Student: The target is an ArnR1-like winged helix-turn-helix domain-containing protein from a Candidatus Bathyarchaeota archaeon.

Target sequence: MLSSKGKFSFQQRSRIDIIACILENSKGGSRKTKIIYKCNLSFSQFNLYRNYLAENGLLNVLELNDGAEIFEITDKGREFLKDYKRVKDALNEKRI

Starting minibinder: MSFRELVELLRQLLERMREILRENAGRSGPQDRELHREIAEQFEEELEELERQQEEEEEEEEQ

Co-folded model of the target and the binder:
Amino acid sequence: MLSSKGKFSFQQRSRIDIIACILENSKGGSRKTKIIYKCNLSFSQFNLYRNYLAENGLLNVLELNDGAEIFEITDKGREFLKDYKRVKDALNEKRI
Amino acid sequence: MSFRELVELLRQLLERMREILRENAGRSGPQDRELHREIAEQFEEELEELERQQEEEEEEEEQ
């Protein structure tokens, strides 16, 4: 049931907000546990979003020799994050 | 920036974000398809809410 009180519902932690958080915290490469902690995710949530983002070309998954994974935003991911930030900035200006 | 200009900017950005995420939807597995559908629905809901707010503002401007 959608709240009738929510205007521009990007103010709630949505799936799009989770995507943006993962992308923001994957700049310069990050390990799974750092992103999970920074974005307040469970391991299963991260795996779901990581697979989605990688398949859509927003996130690179780099495998190290010891099997550890490094997650890094792509150029397409940066484009998405740029648009996301512009939306949030524009919404914040209206709220004043 | 006027309210009409703000709404148009938000619409363009949301549409572009949706398009970026739509590109590979047909290649996803069953669980990823569900997430993709849910995300697409969220964009649609945001765009519909934006239209409602634009209609409300236009009604106020006419008075």

How does this design sit on the target?

Tutor: It uses two helices. The first lays Leu10, Leu13, Met17, Ile20 and Leu21 along a largely hydrophobic target surface that includes Leu58, Phe80, Val87 and Leu91. The second brings Leu35, Glu38, Ile39 and Gln42 to the region around target Arg15, Ile16 and Tyr52. All the structures and outcomes here are computed predictions, so real binding may differ.

Student: What does I20M do?

Tutor: It is predicted to impair binding greatly. Ile20, on the first helix, nestles against target Leu58, Lys76, Glu79 and Phe80. Methionine is longer and more flexible, perhaps a poorer fit, and the mutant cannot be placed reliably. The starting design remains the running best.

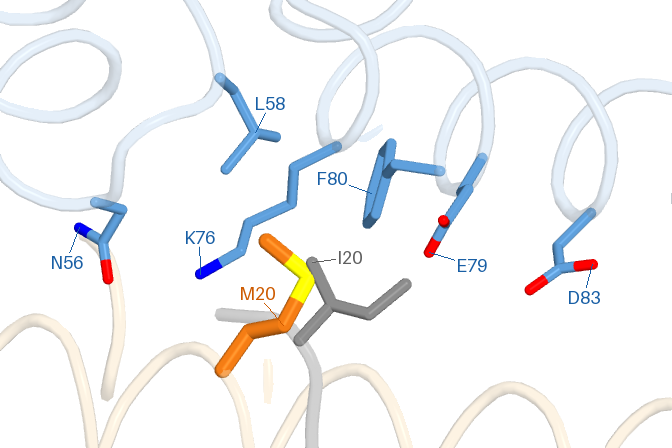
I20M overlaid on the earlier pose, with the old side chain gray, the new one orange, and target residues, including Leu58 and Phe80, blue. Throughout, dashed lines are the polar contacts of just the one model drawn; the text follows the consensus of the predictions, so the two can differ.

Student: How about R16N?

Tutor: Computed binding goes down sharply. Arg16 on the first helix forms a salt bridge with target Asp83, though it also lies near the like-charged Arg86. Short, neutral asparagine cannot keep that bridge, which may be why the binder's position becomes uncertain.

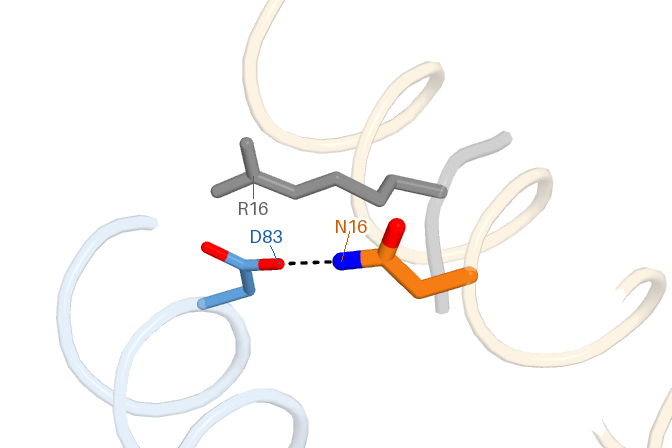
R16N beside target Asp83.

Student: And I20L?

Tutor: This mutant scores far below the running best, with no dependable pose. Leucine matches isoleucine in size but branches farther from the backbone. That suggests shape matters, beyond hydrophobicity alone, in the site by target Leu58 and Phe80.

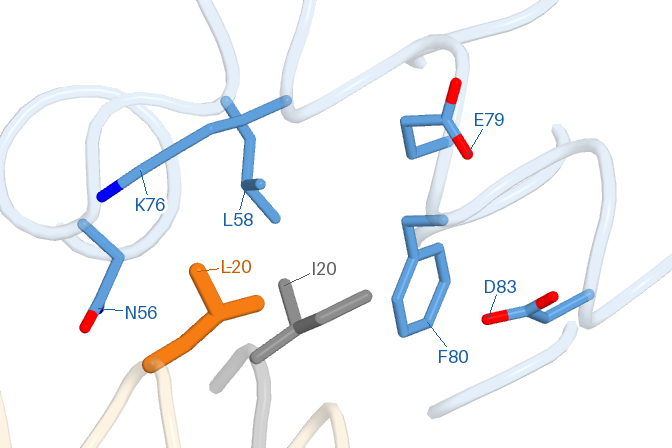
I20L among target Leu58, Lys76, Glu79 and Phe80.

Student: What happens with N24S?

Tutor: The predicted effect is negative. Asn24 on the first helix only grazes target Glu55 and Asn56, yet with serine the docking becomes uncertain. Such light contacts do not explain the loss.

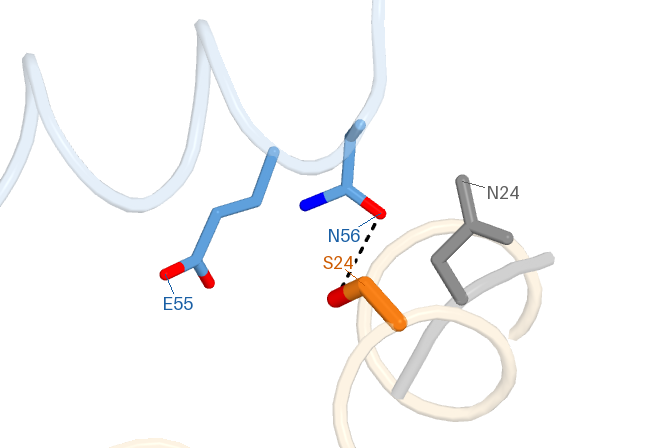
N24S near target Glu55 and Asn56.

Student: What about E38M?

Tutor: The modelled interface deteriorates badly. Glu38 on the second helix lies against target Arg15 and pairs with its charge. Methionine offers length without charge, so losing the salt bridge is a likely cause, though the mutant's own contacts are unresolved.

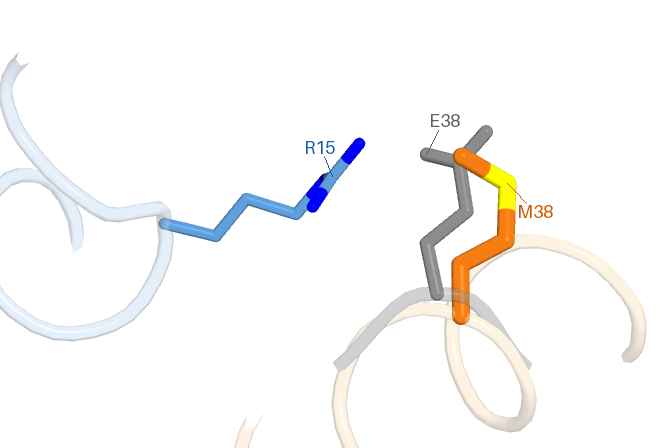
E38M next to target Arg15.

Student: How does L21V fare?

Tutor: It scores far below the running best. Leu21 on the first helix reaches target Tyr52, Leu58 and Phe80. Valine may be too short to fill that hydrophobic space, and it favors helices less. No trustworthy arrangement emerges.

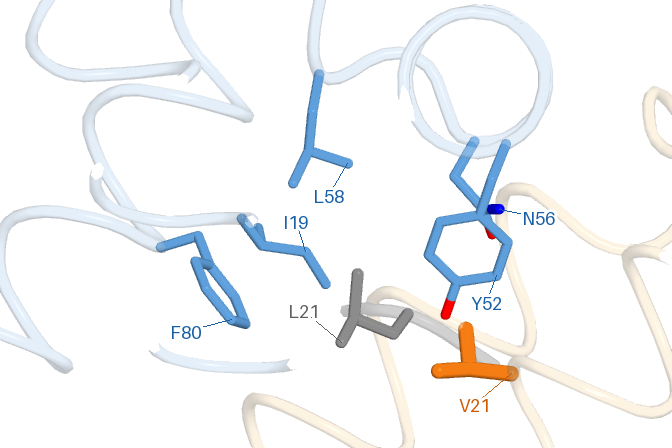
L21V superimposed on the earlier pose, with target Tyr52, Leu58 and Phe80.

Student: And S28H?

Tutor: The predicted effect is strongly negative. Ser28, in the binder's connecting loop, hydrogen-bonds to target Glu55. A bulky histidine ring may be unable to reproduce the small hydroxyl's geometry, and where this mutant sits is unclear.

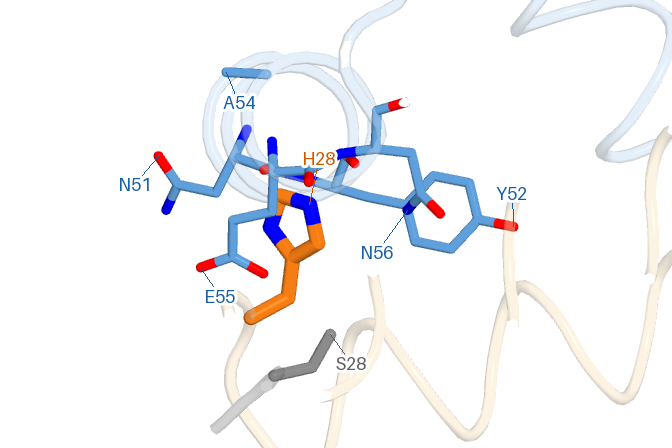
S28H laid over the earlier pose, near target Tyr52, Glu55 and Asn56.

Student: What does L10I do?

Tutor: It is predicted to improve binding. Leu10 on the first helix touches target Phe8, Val87 and Leu91, whereas isoleucine meets Ala90, Leu91 and Lys94. Elsewhere, binder His36 gains a hydrogen bond to target Tyr52, and binder Leu14 loses contact with target Phe10. The different branching may seat the binder better along the target helix. L10I is carried forward in the new running best.

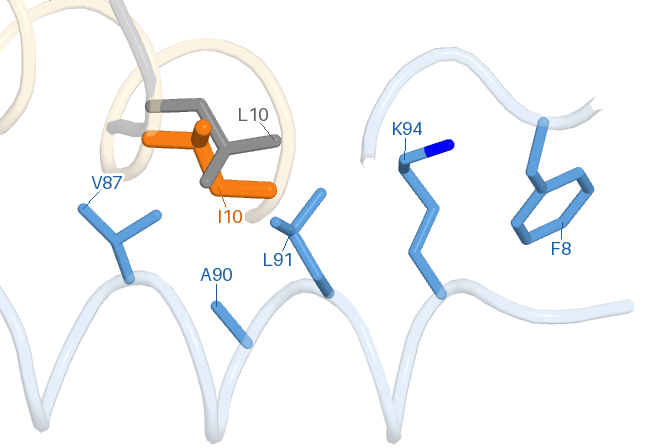
L10I with target Phe8, Val87, Ala90, Leu91 and Lys94.

Student: How about Q42M?

Tutor: Computed binding goes down steeply. Gln42 on the second helix hydrogen-bonds to target Ser14 and rests against Ile16. The methionine mutant cannot be positioned with confidence, plausibly because this spot needs a good hydrogen-bonding group.

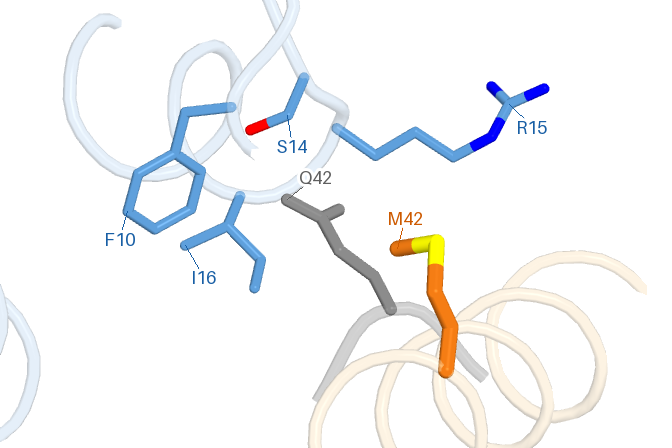
Q42M overlaid on the earlier pose, by target Ser14, Arg15 and Ile16.

Student: What does L21V do with L10I present?

Tutor: Again the predicted effect is strongly negative, and the pose is unreliable. Binder Leu21 still contacts target Tyr52, Leu58 and Phe80 in the running best, and its reach seems just as necessary.

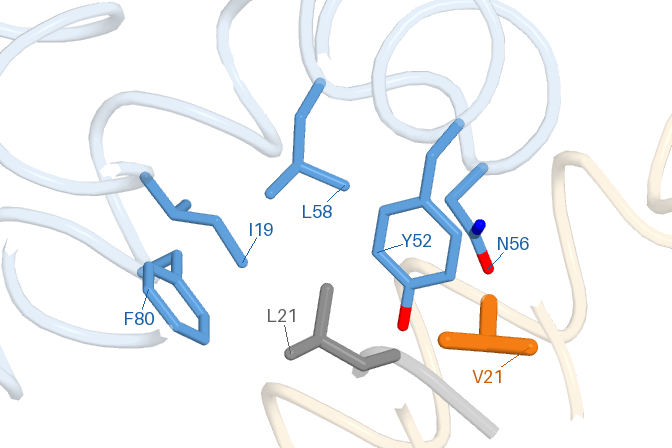
L21V placed on the earlier L10I pose, with target Tyr52, Leu58 and Phe80.

Student: And I20F?

Tutor: The modelled interface deteriorates severely. Binder Ile20 now rests on target Lys76 and Phe80, where an aromatic ring may be too bulky, and no clear docking results. With methionine and leucine also losing, the site appears to prefer isoleucine's particular shape.

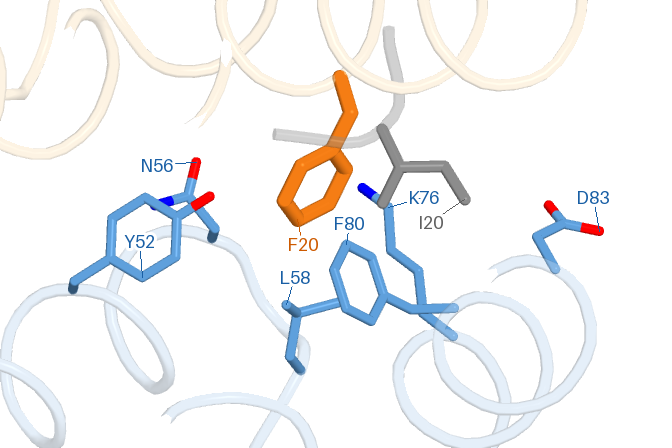
I20F amid target Leu58, Lys76, Phe80 and Asp83.

Student: What happens with L35E?

Tutor: It is predicted to impair binding heavily. Leu35 on the second helix sits among target Arg15, Leu48, Tyr49 and Tyr52. Burying a carboxylate there probably costs more than the nearby arginine could repay, although the mutant's placement is too doubtful to tell.

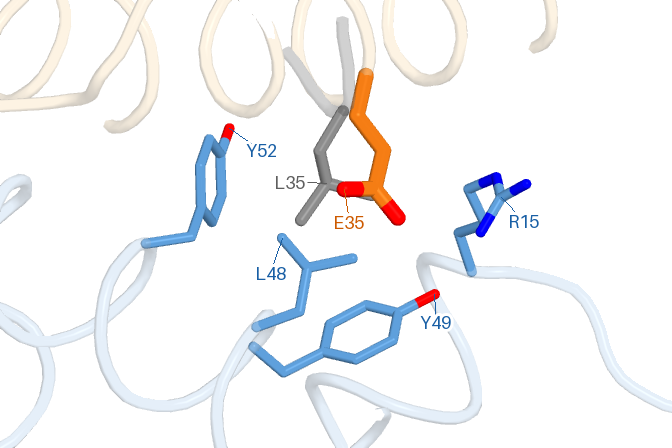
L35E superimposed on the earlier pose, among target Arg15, Leu48, Tyr49 and Tyr52.

Student: How does E38R fare?

Tutor: It scores far below the running best, without a credible pose. The substitution replaces the salt-bridge partner of target Arg15 with a like charge. Together with E38M, this suggests that binder position 38 needs a negative charge.

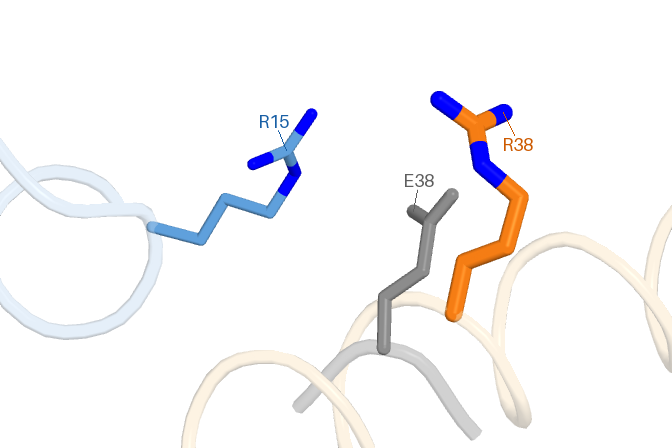
E38R beside target Arg15.

Student: What about I39L?

Tutor: Computed binding goes down a long way. Ile39 on the second helix presses against target Arg15 and Tyr52. Leucine keeps the hydrophobic character, yet the binding mode becomes uncertain, so the position of the branch probably matters.

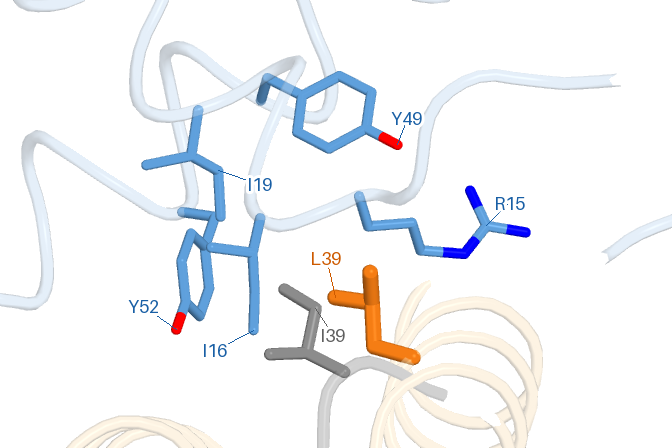
I39L with target Arg15, Ile19 and Tyr52.

Student: And M17Y?

Tutor: There is a large negative predicted effect. Met17 on the first helix fits against target Phe80, Asp83 and Tyr84. A flexible chain can adapt to those neighbors where a rigid tyrosine ring may not. The new contacts cannot be established.

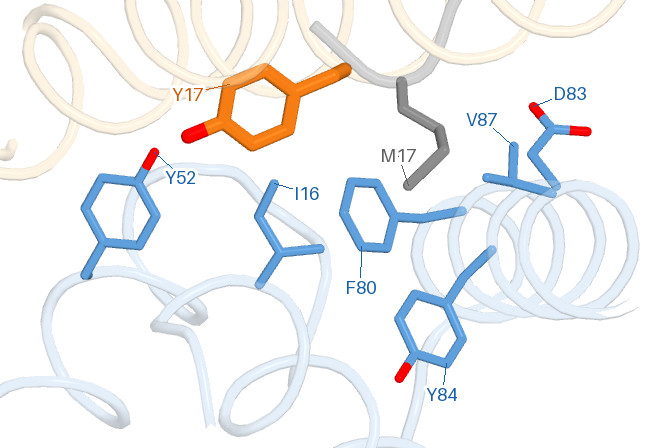
M17Y laid over the earlier pose, near target Phe80, Asp83 and Tyr84.

Student: What does L21N do?

Tutor: The modelled interface deteriorates greatly, leaving the pose in doubt. Polar asparagine is presumably a poor replacement for leucine against target Tyr52, Leu58 and Phe80. Like valine, it offers less hydrophobic surface and is less suited to a helix.

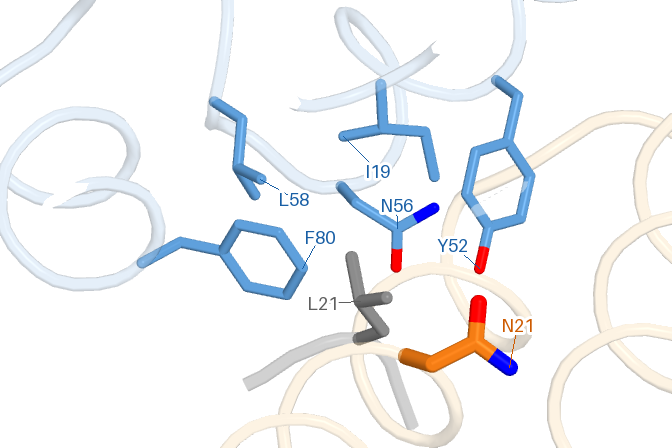
L21N overlaid on the earlier pose, with target Tyr52, Leu58 and Phe80.

Student: How about Q42E?

Tutor: Computed binding goes up sharply. Glutamate gives up glutamine's hydrogen bond to target Ser14 but stays against Ser14 and Ile16. It gains hydrogen bonds to the backbone of target Arg15 and Ile16, and a salt bridge with Arg15. Those residues begin a helix, where free backbone NH groups welcome a carboxylate, which probably adds to the benefit of pairing charges. The running best is now L10I/Q42E.

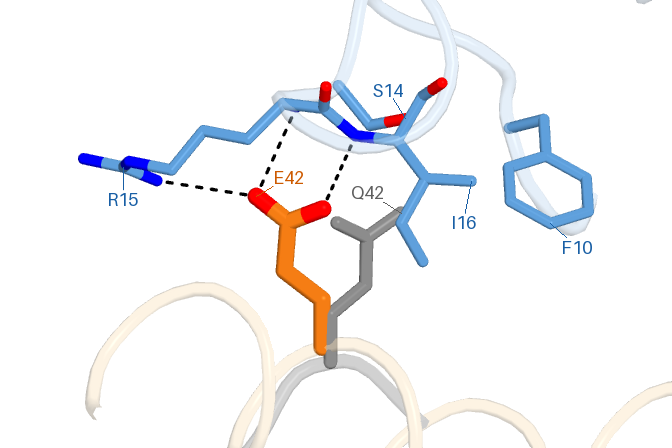
Q42E by target Ser14, Arg15 and Ile16.

Student: What happens with V7N?

Tutor: The mutant scores far below the running best and cannot be docked reliably. Val7 on the first helix only brushes target Lys94, so its contacts do not account for a loss this large.

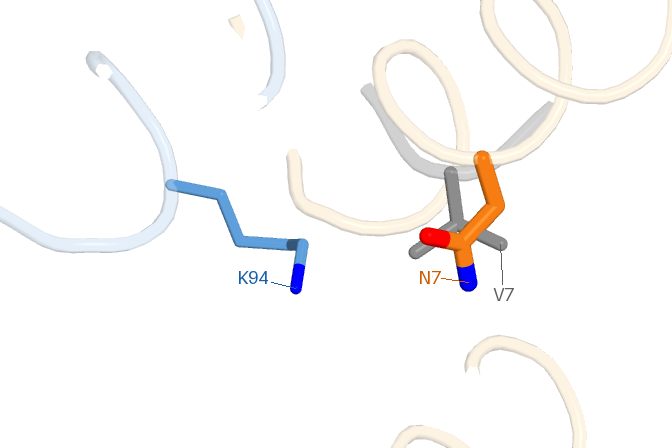
V7N placed on the earlier pose, near target Lys94.

Student: And I39G?

Tutor: It is predicted to impair binding severely. Binder Ile39 now contacts target Arg15, Ile19 and Tyr52. Glycine removes the side chain and tends to loosen helices, and either effect could explain why no convincing complex emerges.

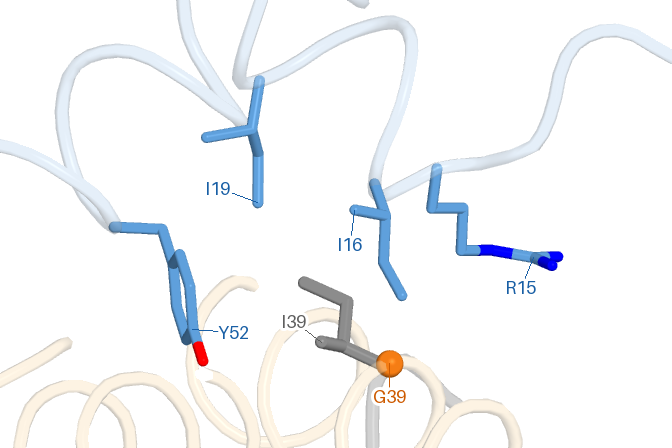
I39G superimposed on the earlier pose, with target Arg15, Ile19 and Tyr52.

Student: Which design is best overall?

Tutor: L10I/Q42E, which scores far above the start and has a confidently predicted interface.

Its sequence: MSFRELVELIRQLLERMREILRENAGRSGPQDRELHREIAEEFEEELEELERQQEEEEEEEEQ

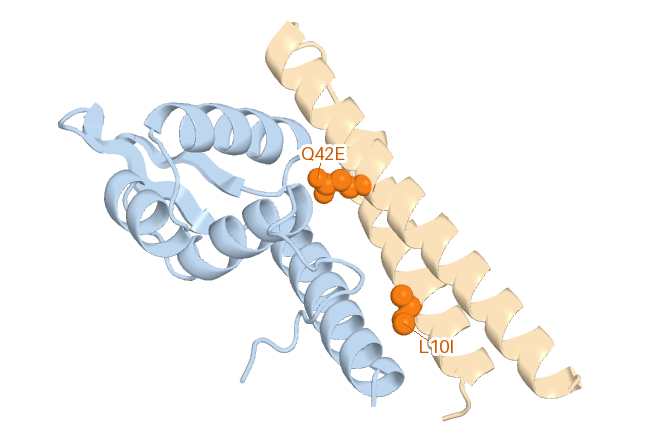
The whole final complex, with the target pale blue, the binder pale orange, and the L10I and Q42E side chains as orange spheres.

Student: So what does this target want from a binder?

Tutor: The predictions favor a closely fitted hydrophobic face. On the binder's first helix, that means isoleucine at 10 against target Ala90 and Leu91, then flexible methionine at 17, isoleucine at 20 and leucine at 21 around target Phe80. On the second, it means leucine at 35 and isoleucine at 39 against target Arg15 and Tyr52.

Around that face, they favor matched polar partners. Binder glutamates at 38 and 42 pair with target Arg15, and Glu42 also accepts hydrogen bonds from the start of the target helix. Binder Arg16 pairs with target Asp83, and the small binder Ser28 hydrogen-bonds to target Glu55.

They argue against removing or reversing those charges, putting polar groups at 21 or 35, adding aromatic bulk at 17 or 20, and shrinking 21 or 39. Even the lightly contacting binder Val7 and Asn24 appear worth keeping. Leucine and isoleucine should not be treated as interchangeable either: at 10, 20 and 39, the predictions favor isoleucine.